# Nanobody design against a glutaredoxin domain-containing protein

Target sequence: MVEIIMFTGDTCGKCKGAKFNLGNLPPEAKEKLNLIERNVDQDPMAKRILTEKMGLNTLPTFVIDGNYDKPLIGFEENMGKIMEVLGL

Starting nanobody (numbered sequentially along the chain): QVQLVESGGGLVQAGGSLRLSCAASRSDVRLMIMGWYRQAPGKQRELVADIDDDGNTNYADSVKGRFTIARDNAKNTAYLQMNSLKPEDTAVYYCNAFLTTRGRFELWGQGTQVTVSS

Folding the sequences together gives this model.
């Protein structure tokens, strides 16, 4: 299992695109994926972590296996890395 | 390695009080934010309260004026004082911390049941 935290927001079109693409992964990759959505508009702690502690304002942003020191900023920019950790 | 140790849950009548505690198992960590989420059956997990290392707090609207979060930095412990409890406060309460040691990471407690009977 690979835990991927995806920081999202209520009005984030790129987040909808990322969720769509991750939802259409092959079954083998989906079995490996534990996707955790943190909506910063609905979860004030998630917003504080992203903006105050990580210093980021870009959505979506991904954290792989709890490694908050190496966030992946943007889905299109990191699709290859995300697929790679899922064995694709 | 580092764990969050929770205590203080249980069964209480409406109008009663409970105090939840959450302590880090090591003293050599820096706790940047501590807080509680809760999850009732069939509902999404929601933030109840948090407190950062400057003492700034957030509360869910549903608990403002009834719940107070505080931290004791010498003990690496947060406390959630829950007063004027209502049946709708019934949930599993999860301690959460964002912290740093050699890197930044987030920890979740095991959760504690709070049940408020009418």
């Amino acid at each position: 299992m690979v835990e991927i935290i995806m920081f999202t927001g209520d009005t984030c079109g790129k987040c909808k695109g990322a969720k769509f693409n991750l939802g259409n992964l092959p079954p083998e990759a989906k079995e490996k994926l534990n996707l955790i959505e943190r909506n910063v508009d609905q979860d004030p702690m998630a917003k504080r972590i992203l903006t105050e502690k990580m210093g980021l304002n870009t959505l979506p942003t991904f954290v792989i296996d709890g490694n908050y020191d190496k966030p992946l900023i943007g889905f299109e920019e990191n699709m290859g890395k995300i697929m790679e950790v899922l064995g694709l | 390695q580092v764990q969050l140790v929770e205590s203080g849950g249980g069964l209480v009548q409406a109008g009663g009080s409970l105090r939840l505690s959450c302590a880090a198992s090591r003293s050599d960590v820096r706790l940047m934010i501590m807080g509680w989420y809760r999850q009732a059956p069939g509902k999404q997990r929601e933030l109840v309260a948090d407190i950062d290392d400057d003492g700034n707090t957030n509360y869910a609207d549903s608990v403002k004026g009834r719940f107070t979060i505080a931290r004791d930095n010498a003990k690496n412990t947060a406390y959630l004082q829950m007063n004027s409890l209502k049946p709708e406060d019934t949930a599993v309460y999860y301690c959460n911390a964002f912290l740093t040691t050699r890197g930044r990471f987030e920890l979740w407690g095991q959760g504690t049941q709070v049940t408020v009977s009418s």

All structures and binding outcomes here come from computation, not from measurement.

## CDR3 and the Met45–Arg48 patch

Round 1 makes N96L and F105Y in CDR3, where Asn96 grazes target Met45 and Phe105 grazes target Gly66 and Tyr68. Following these mutations, the binder is predicted to bind far more weakly. No reliable pose emerges, and such marginal contacts do not explain the drop.

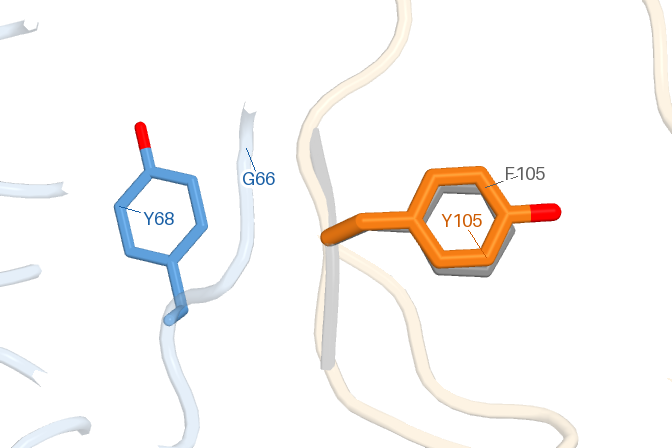
F105Y beside target Gly66 and Tyr68, with the old side chain gray, the new one orange and target residues blue. In every panel, a dashed line is a polar contact in that particular model; the text goes by what most predictions agree on, which may be fewer bonds.

Round 2 makes I33L in CDR1 and N56D in CDR2. Ile33 rests against target Met45 and Lys53, while Asn56 brushes target Arg48. Predicted affinity increases, and the variant becomes the running best. Leu33 lies against Met45 and Arg48, Asp56 makes a backbone hydrogen bond to Arg48, and binder Asn96 now meets Met45. Leucine's shape may fit better, and an acid plausibly suits the nearby arginine, but neither mutation can be credited alone.

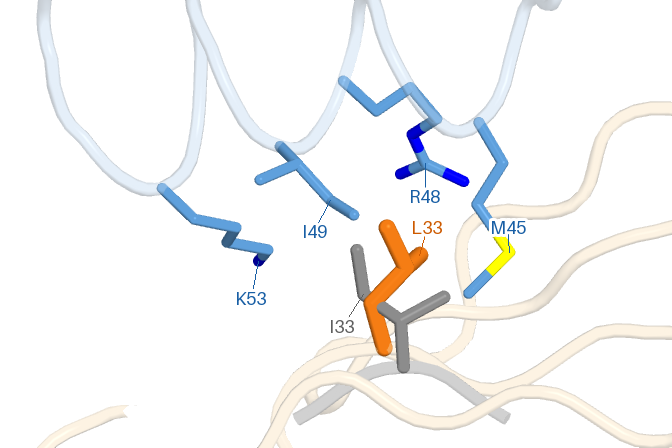
I33L among target Met45, Arg48, Ile49 and Lys53.

Round 3 makes L33I and F105Y. Leu33 contacts target Met45 and Arg48, and Phe105 skims target Gly66 and Tyr68. The variant looks like a worse binder than the running best in the prediction. Ile33 keeps both partners and adds Lys53, and Tyr105 stays peripheral, so lost contacts are not the explanation.

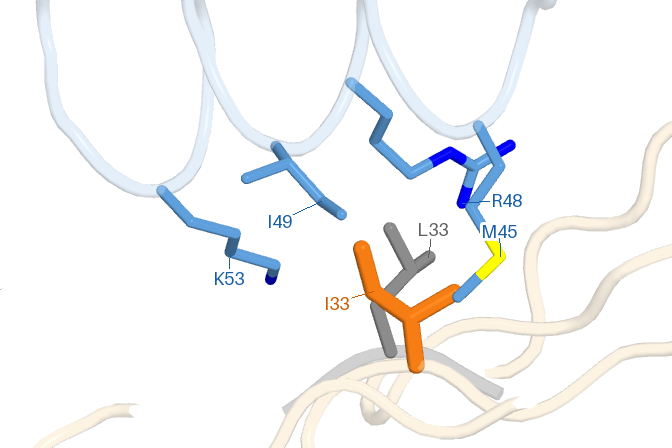
L33I with target Met45, Arg48, Ile49 and Lys53.

## The Tyr68–Asp69 loop and the rim

Round 4 makes M32W and R104F. Met32 leans on target Lys53. Arg104 hydrogen-bonds to the backbone of target Lys53 and Tyr68, and holds Asp69 through a salt bridge and a backbone hydrogen bond. With these mutations, the modelled complex stays about as strong as before, and the running best is unchanged.

The pose shifts. Trp32 spreads over target Arg48, Ile49 and Lys53, while Phe104 lies against Lys53 and Tyr68 and makes backbone hydrogen bonds with Tyr68 and Asp69. Binder Asn58 replaces Tyr37 as the hydrogen-bond partner of target Asp43, and Leu33 leaves Arg48. Aromatic packing may offset the lost salt bridge.

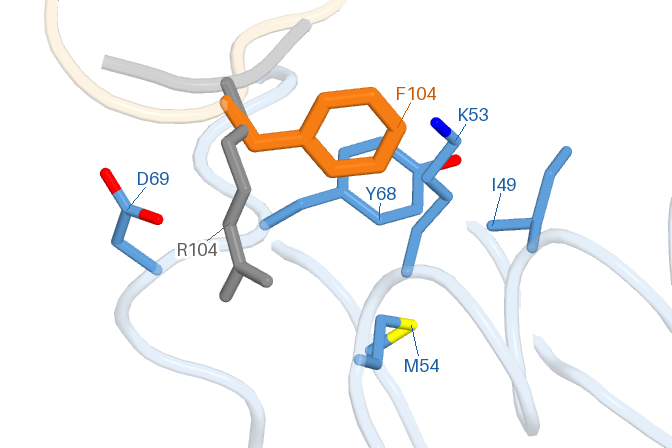
R104F near target Lys53, Met54, Tyr68 and Asp69.

Round 5 makes N58H and F105W. Asn58 only brushes target Arg48, and Phe105 sits at the edge of target Gly66 and Tyr68. The pair probably impairs binding, according to the prediction. His58 reaches target Pro44, Trp105 merely grazes Tyr68, and binder Arg104 loses its backbone hydrogen bond to Asp69. The larger ring may disturb that neighbouring residue.

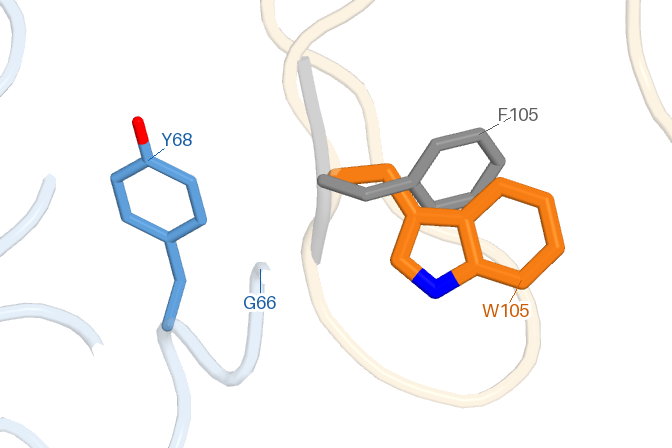
F105W beside target Gly66 and Tyr68.

## The helix face and its flanks

Round 6 makes L33Q and D52S. Leu33 covers target Met45 and Arg48, and binder Asp52 forms salt bridges with target Arg48 and Lys53, though it lies near target Glu52. In the model, the mutations appear to impair binding severely. The binder cannot be placed with confidence, perhaps because a hydrophobic contact and a charge partner disappear together.

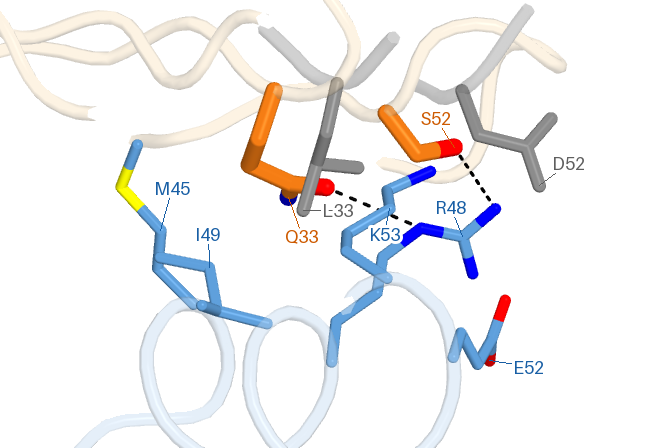
L33Q and D52S facing target Met45, Arg48, Glu52 and Lys53.

Round 7 makes F98L and F105L. Phe98 nestles against target Ile49, Lys53 and Tyr68, whereas Phe105 hardly reaches Gly66 and Tyr68. Following the mutations, the binder is expected to bind much more weakly, with no dependable pose. Phe98 is the likelier cause, since leucine cannot reproduce its broad, flat surface.

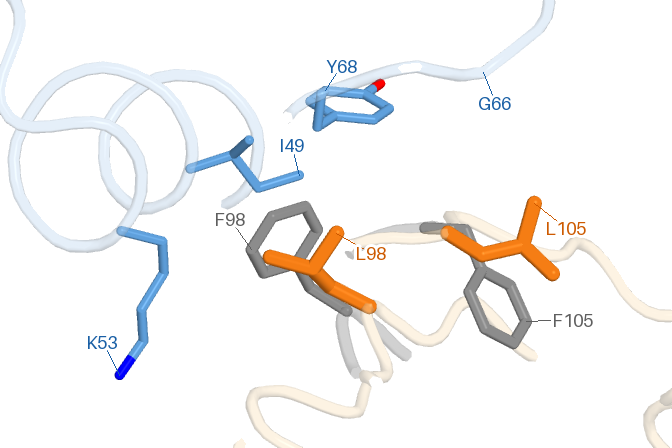
F98L and F105L near target Ile49, Lys53, Gly66 and Tyr68.

Round 8 makes D53A and E106V. Binder Asp53 pairs with target Lys53. Glu106 forms a salt bridge with target Arg38, and both touches and hydrogen-bonds to Tyr68. Computed affinity is roughly maintained relative to the running best, which stays in place. Ala53 makes no lasting contact, Val106 still touches Tyr68, and binder Met32 leaves Lys53. Binder Asn96 gains a hydrogen bond to Arg38, which may compensate and helps explain why both salt bridges seem dispensable.

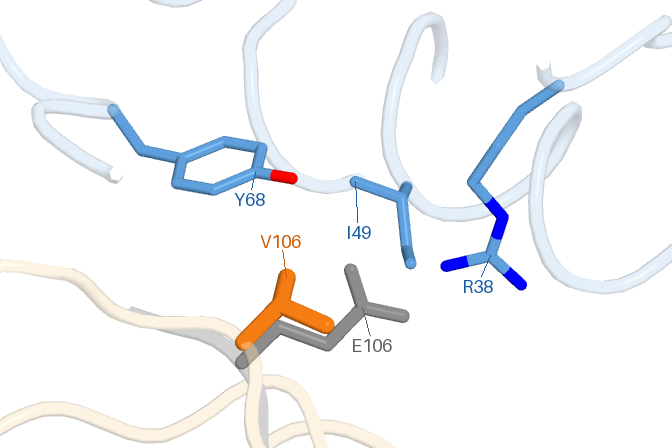
E106V with target Arg38, Ile49 and Tyr68.

Round 9 makes L33Y and D52W, replacing the leucine on target Met45 and Arg48 and the aspartate that bridges target Arg48 and Lys53. The modelled variant looks like a far worse binder than the running best. It finds no trustworthy pose. Bulky rings may crowd the helix, and the salt bridges from position 52 are again forfeited.

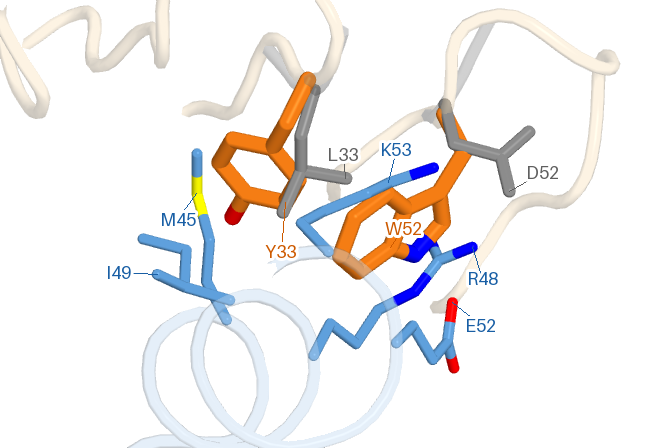
D52W and L33Y laid onto the earlier design's pose, near target Met45, Arg48, Glu52 and Lys53.

## Lys53 and the adjoining loop

Round 10 makes M32F and R104M. Met32 touches target Lys53, and Arg104 links Lys53, Tyr68 and Asp69 through polar bonds. Owing to these mutations, the predicted complex weakens sharply and its pose is uncertain. Methionine offers neither arginine's polar group nor the flat ring tolerated in round 4, though Phe32 may also contribute.

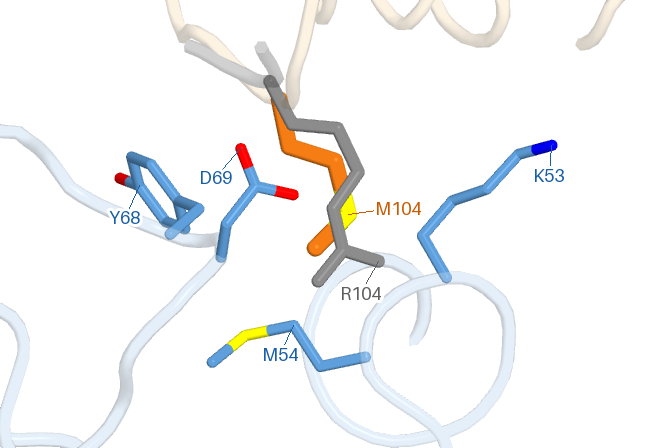
R104M beside target Lys53, Met54, Tyr68 and Asp69.

Round 11 makes L33F and R104M. Leu33 sits on target Met45 and Arg48, and Arg104 holds the target's Tyr68–Asp69 loop. The pair probably impairs binding heavily, by the prediction, and yields no settled pose. R104M recurs from round 10, which casts suspicion on it, but Phe33 could also be too large.

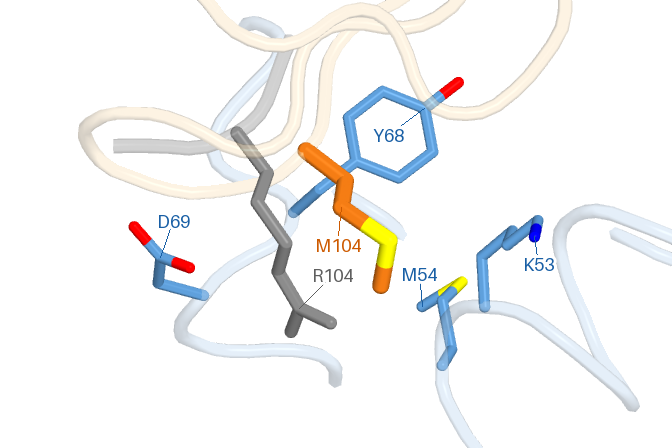
R104M laid onto the earlier design's pose, beside target Lys53, Tyr68 and Asp69.

## Around Met45 and Arg48

Round 12 makes N58S and N96Q. Asn58 lightly touches target Arg48, and Asn96 rests on target Met45. The mutations appear to impair predicted binding greatly, leaving no credible pose. Both replacements for Asn96 tried so far are larger and accompany steep drops, so space there may be tight.

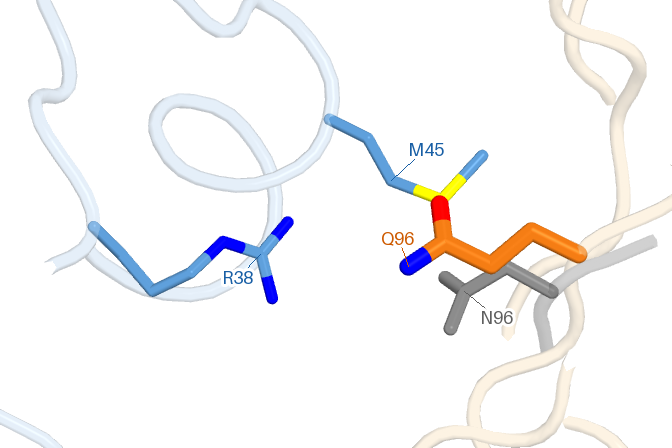
N96Q near target Arg38 and Met45.

Round 13 makes D50S and G103A. Asp50 lies against target Met45 and forms a salt bridge with Arg48, while Gly103 skirts target Asp69. Following the mutations, the binder is computed to bind far more weakly. Ser50 only grazes Arg48, binder Asp56 loses its hydrogen bond to that arginine, and Ala103 remains marginal. Weakening the acidic cluster is the likely cause, although replacing glycine could also strain CDR3.

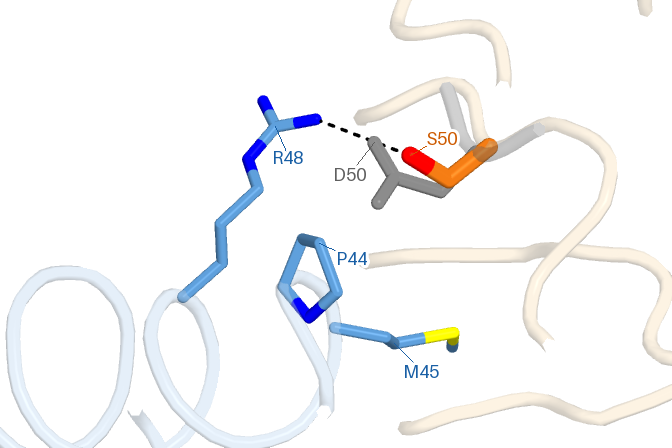
D50S with target Pro44, Met45 and Arg48.

Round 14 makes L33R and F98Y. Leu33 contacts target Met45 and Arg48, and Phe98 contacts target Ile49, Lys53 and Tyr68. Predicted affinity decreases steeply against the running best, and no convincing pose forms. Arg33 would bring positive charge toward Arg48, and the Tyr98 hydroxyl may suit a largely nonpolar site poorly.

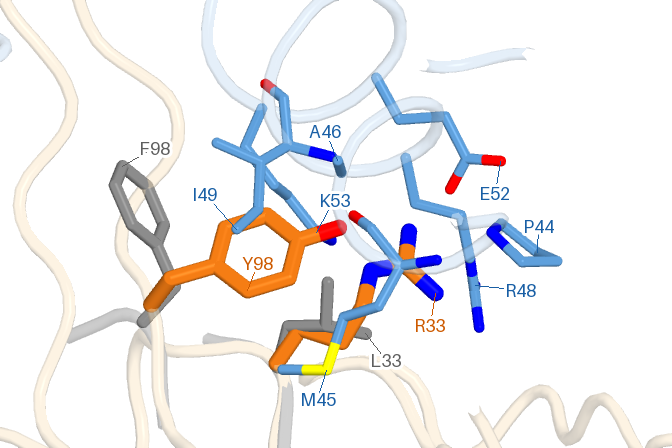
F98Y and L33R laid onto the earlier design's pose, facing target Met45, Arg48, Ile49 and Lys53.

## The CDR2 and CDR3 edges

Round 15 makes R104W and E106Q. Arg104 bonds to target Lys53, Tyr68 and Asp69, and Glu106 to target Arg38 and Tyr68. The variant looks like a much worse binder than the running best in the model. Gln106 hydrogen-bonds to both partners, while Trp104 lies against target Met54, Tyr68 and Asp69 without hydrogen bonds. Since valine is tolerated at 106 in round 8, Trp104 is the stronger suspect: it lacks the backbone bonds that Phe104 retains.

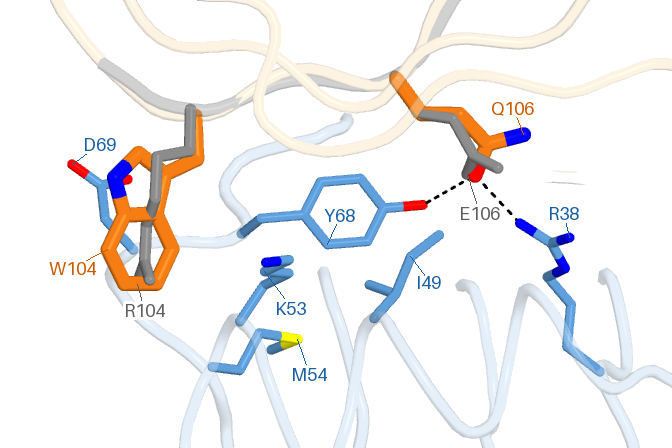
R104W and E106Q among target Arg38, Met54, Tyr68 and Asp69.

Round 16 makes L31I and N58E. Leu31 has no persistent contact with the target, and Asn58 just reaches target Arg48. Owing to these mutations, the predicted complex strengthens, and the variant becomes the running best. Ile31 also makes no lasting contact, while Glu58 settles against target Pro44 and Arg48. Its length and negative charge plausibly suit this spot, although no salt bridge appears and Ile31 could help indirectly.

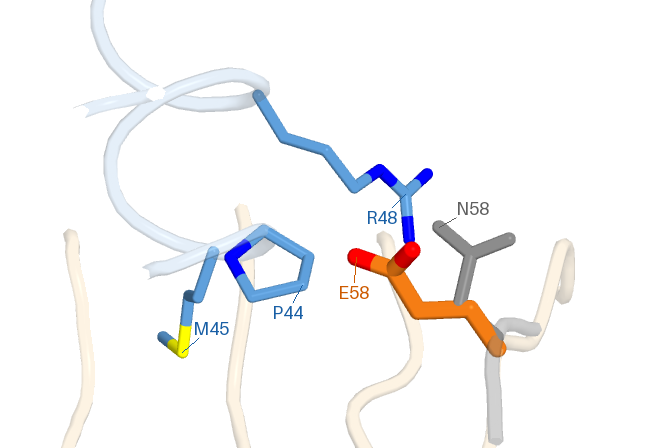
N58E beside target Pro44, Met45 and Arg48.

Round 17 makes F98M and F105Q. Phe98 sits against target Ile49, Lys53 and Tyr68, and Phe105 brushes target Gly66 and Tyr68. The pair probably impairs binding by a wide margin, as modelled. Both new residues keep the old partners, but binder Glu58 slips off target Arg48. The contacts explain little, though flexible chains may support the interface less well than rings.

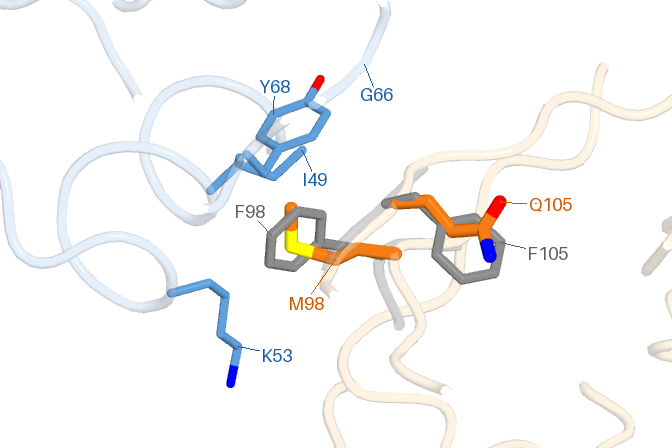
F98M and F105Q near target Ile49, Lys53, Gly66 and Tyr68.

## The whole interface

The best design overall comes from round 16 and carries L31I, I33L, N56D and N58E. It is predicted to bind far better than the starting nanobody, with moderate confidence in the interface.

Final sequence: QVQLVESGGGLVQAGGSLRLSCAASRSDVRIMLMGWYRQAPGKQRELVADIDDDGDTEYADSVKGRFTIARDNAKNTAYLQMNSLKPEDTAVYYCNAFLTTRGRFELWGQGTQVTVSS

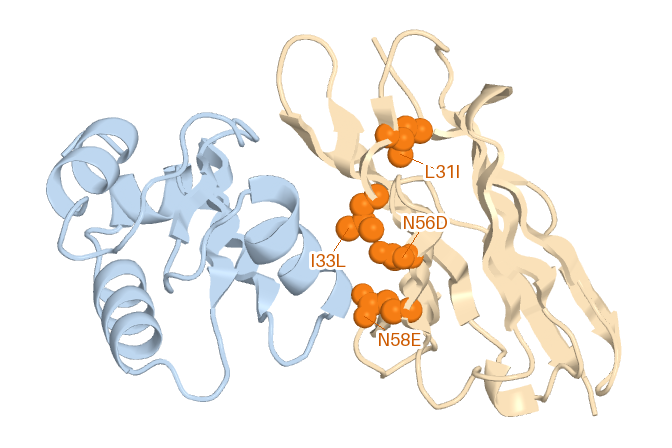
The final complex, with the target pale blue, the binder pale orange and side chains that differ from the start as orange spheres.

Because mutations come in pairs, preferences at single positions are inferences. The predictions favor acidic binder residues around target Arg48: Asp50 and Asp52 for salt bridges, supported by Asp56 and Glu58. Target Met45 takes a medium-sized aliphatic side chain, Leu33, along with compact Asn96 and framework Tyr37 and Leu47. Binder Phe98 supplies a nonpolar ring against target Ile49, Lys53 and Tyr68. Binder Arg104 holds the Tyr68–Asp69 loop, with phenylalanine tolerated there alongside Trp32. The salt bridges from binder Asp53 and Glu106 seem optional.

The predictions disfavor removing the acids at binder positions 50 and 52, polar or aromatic residues at 33, larger residues at 96, methionine or tryptophan at 104, and replacing Phe98. Phe105 is also best kept, since every variant that changes it is predicted to bind worse, despite its slight contact with the target.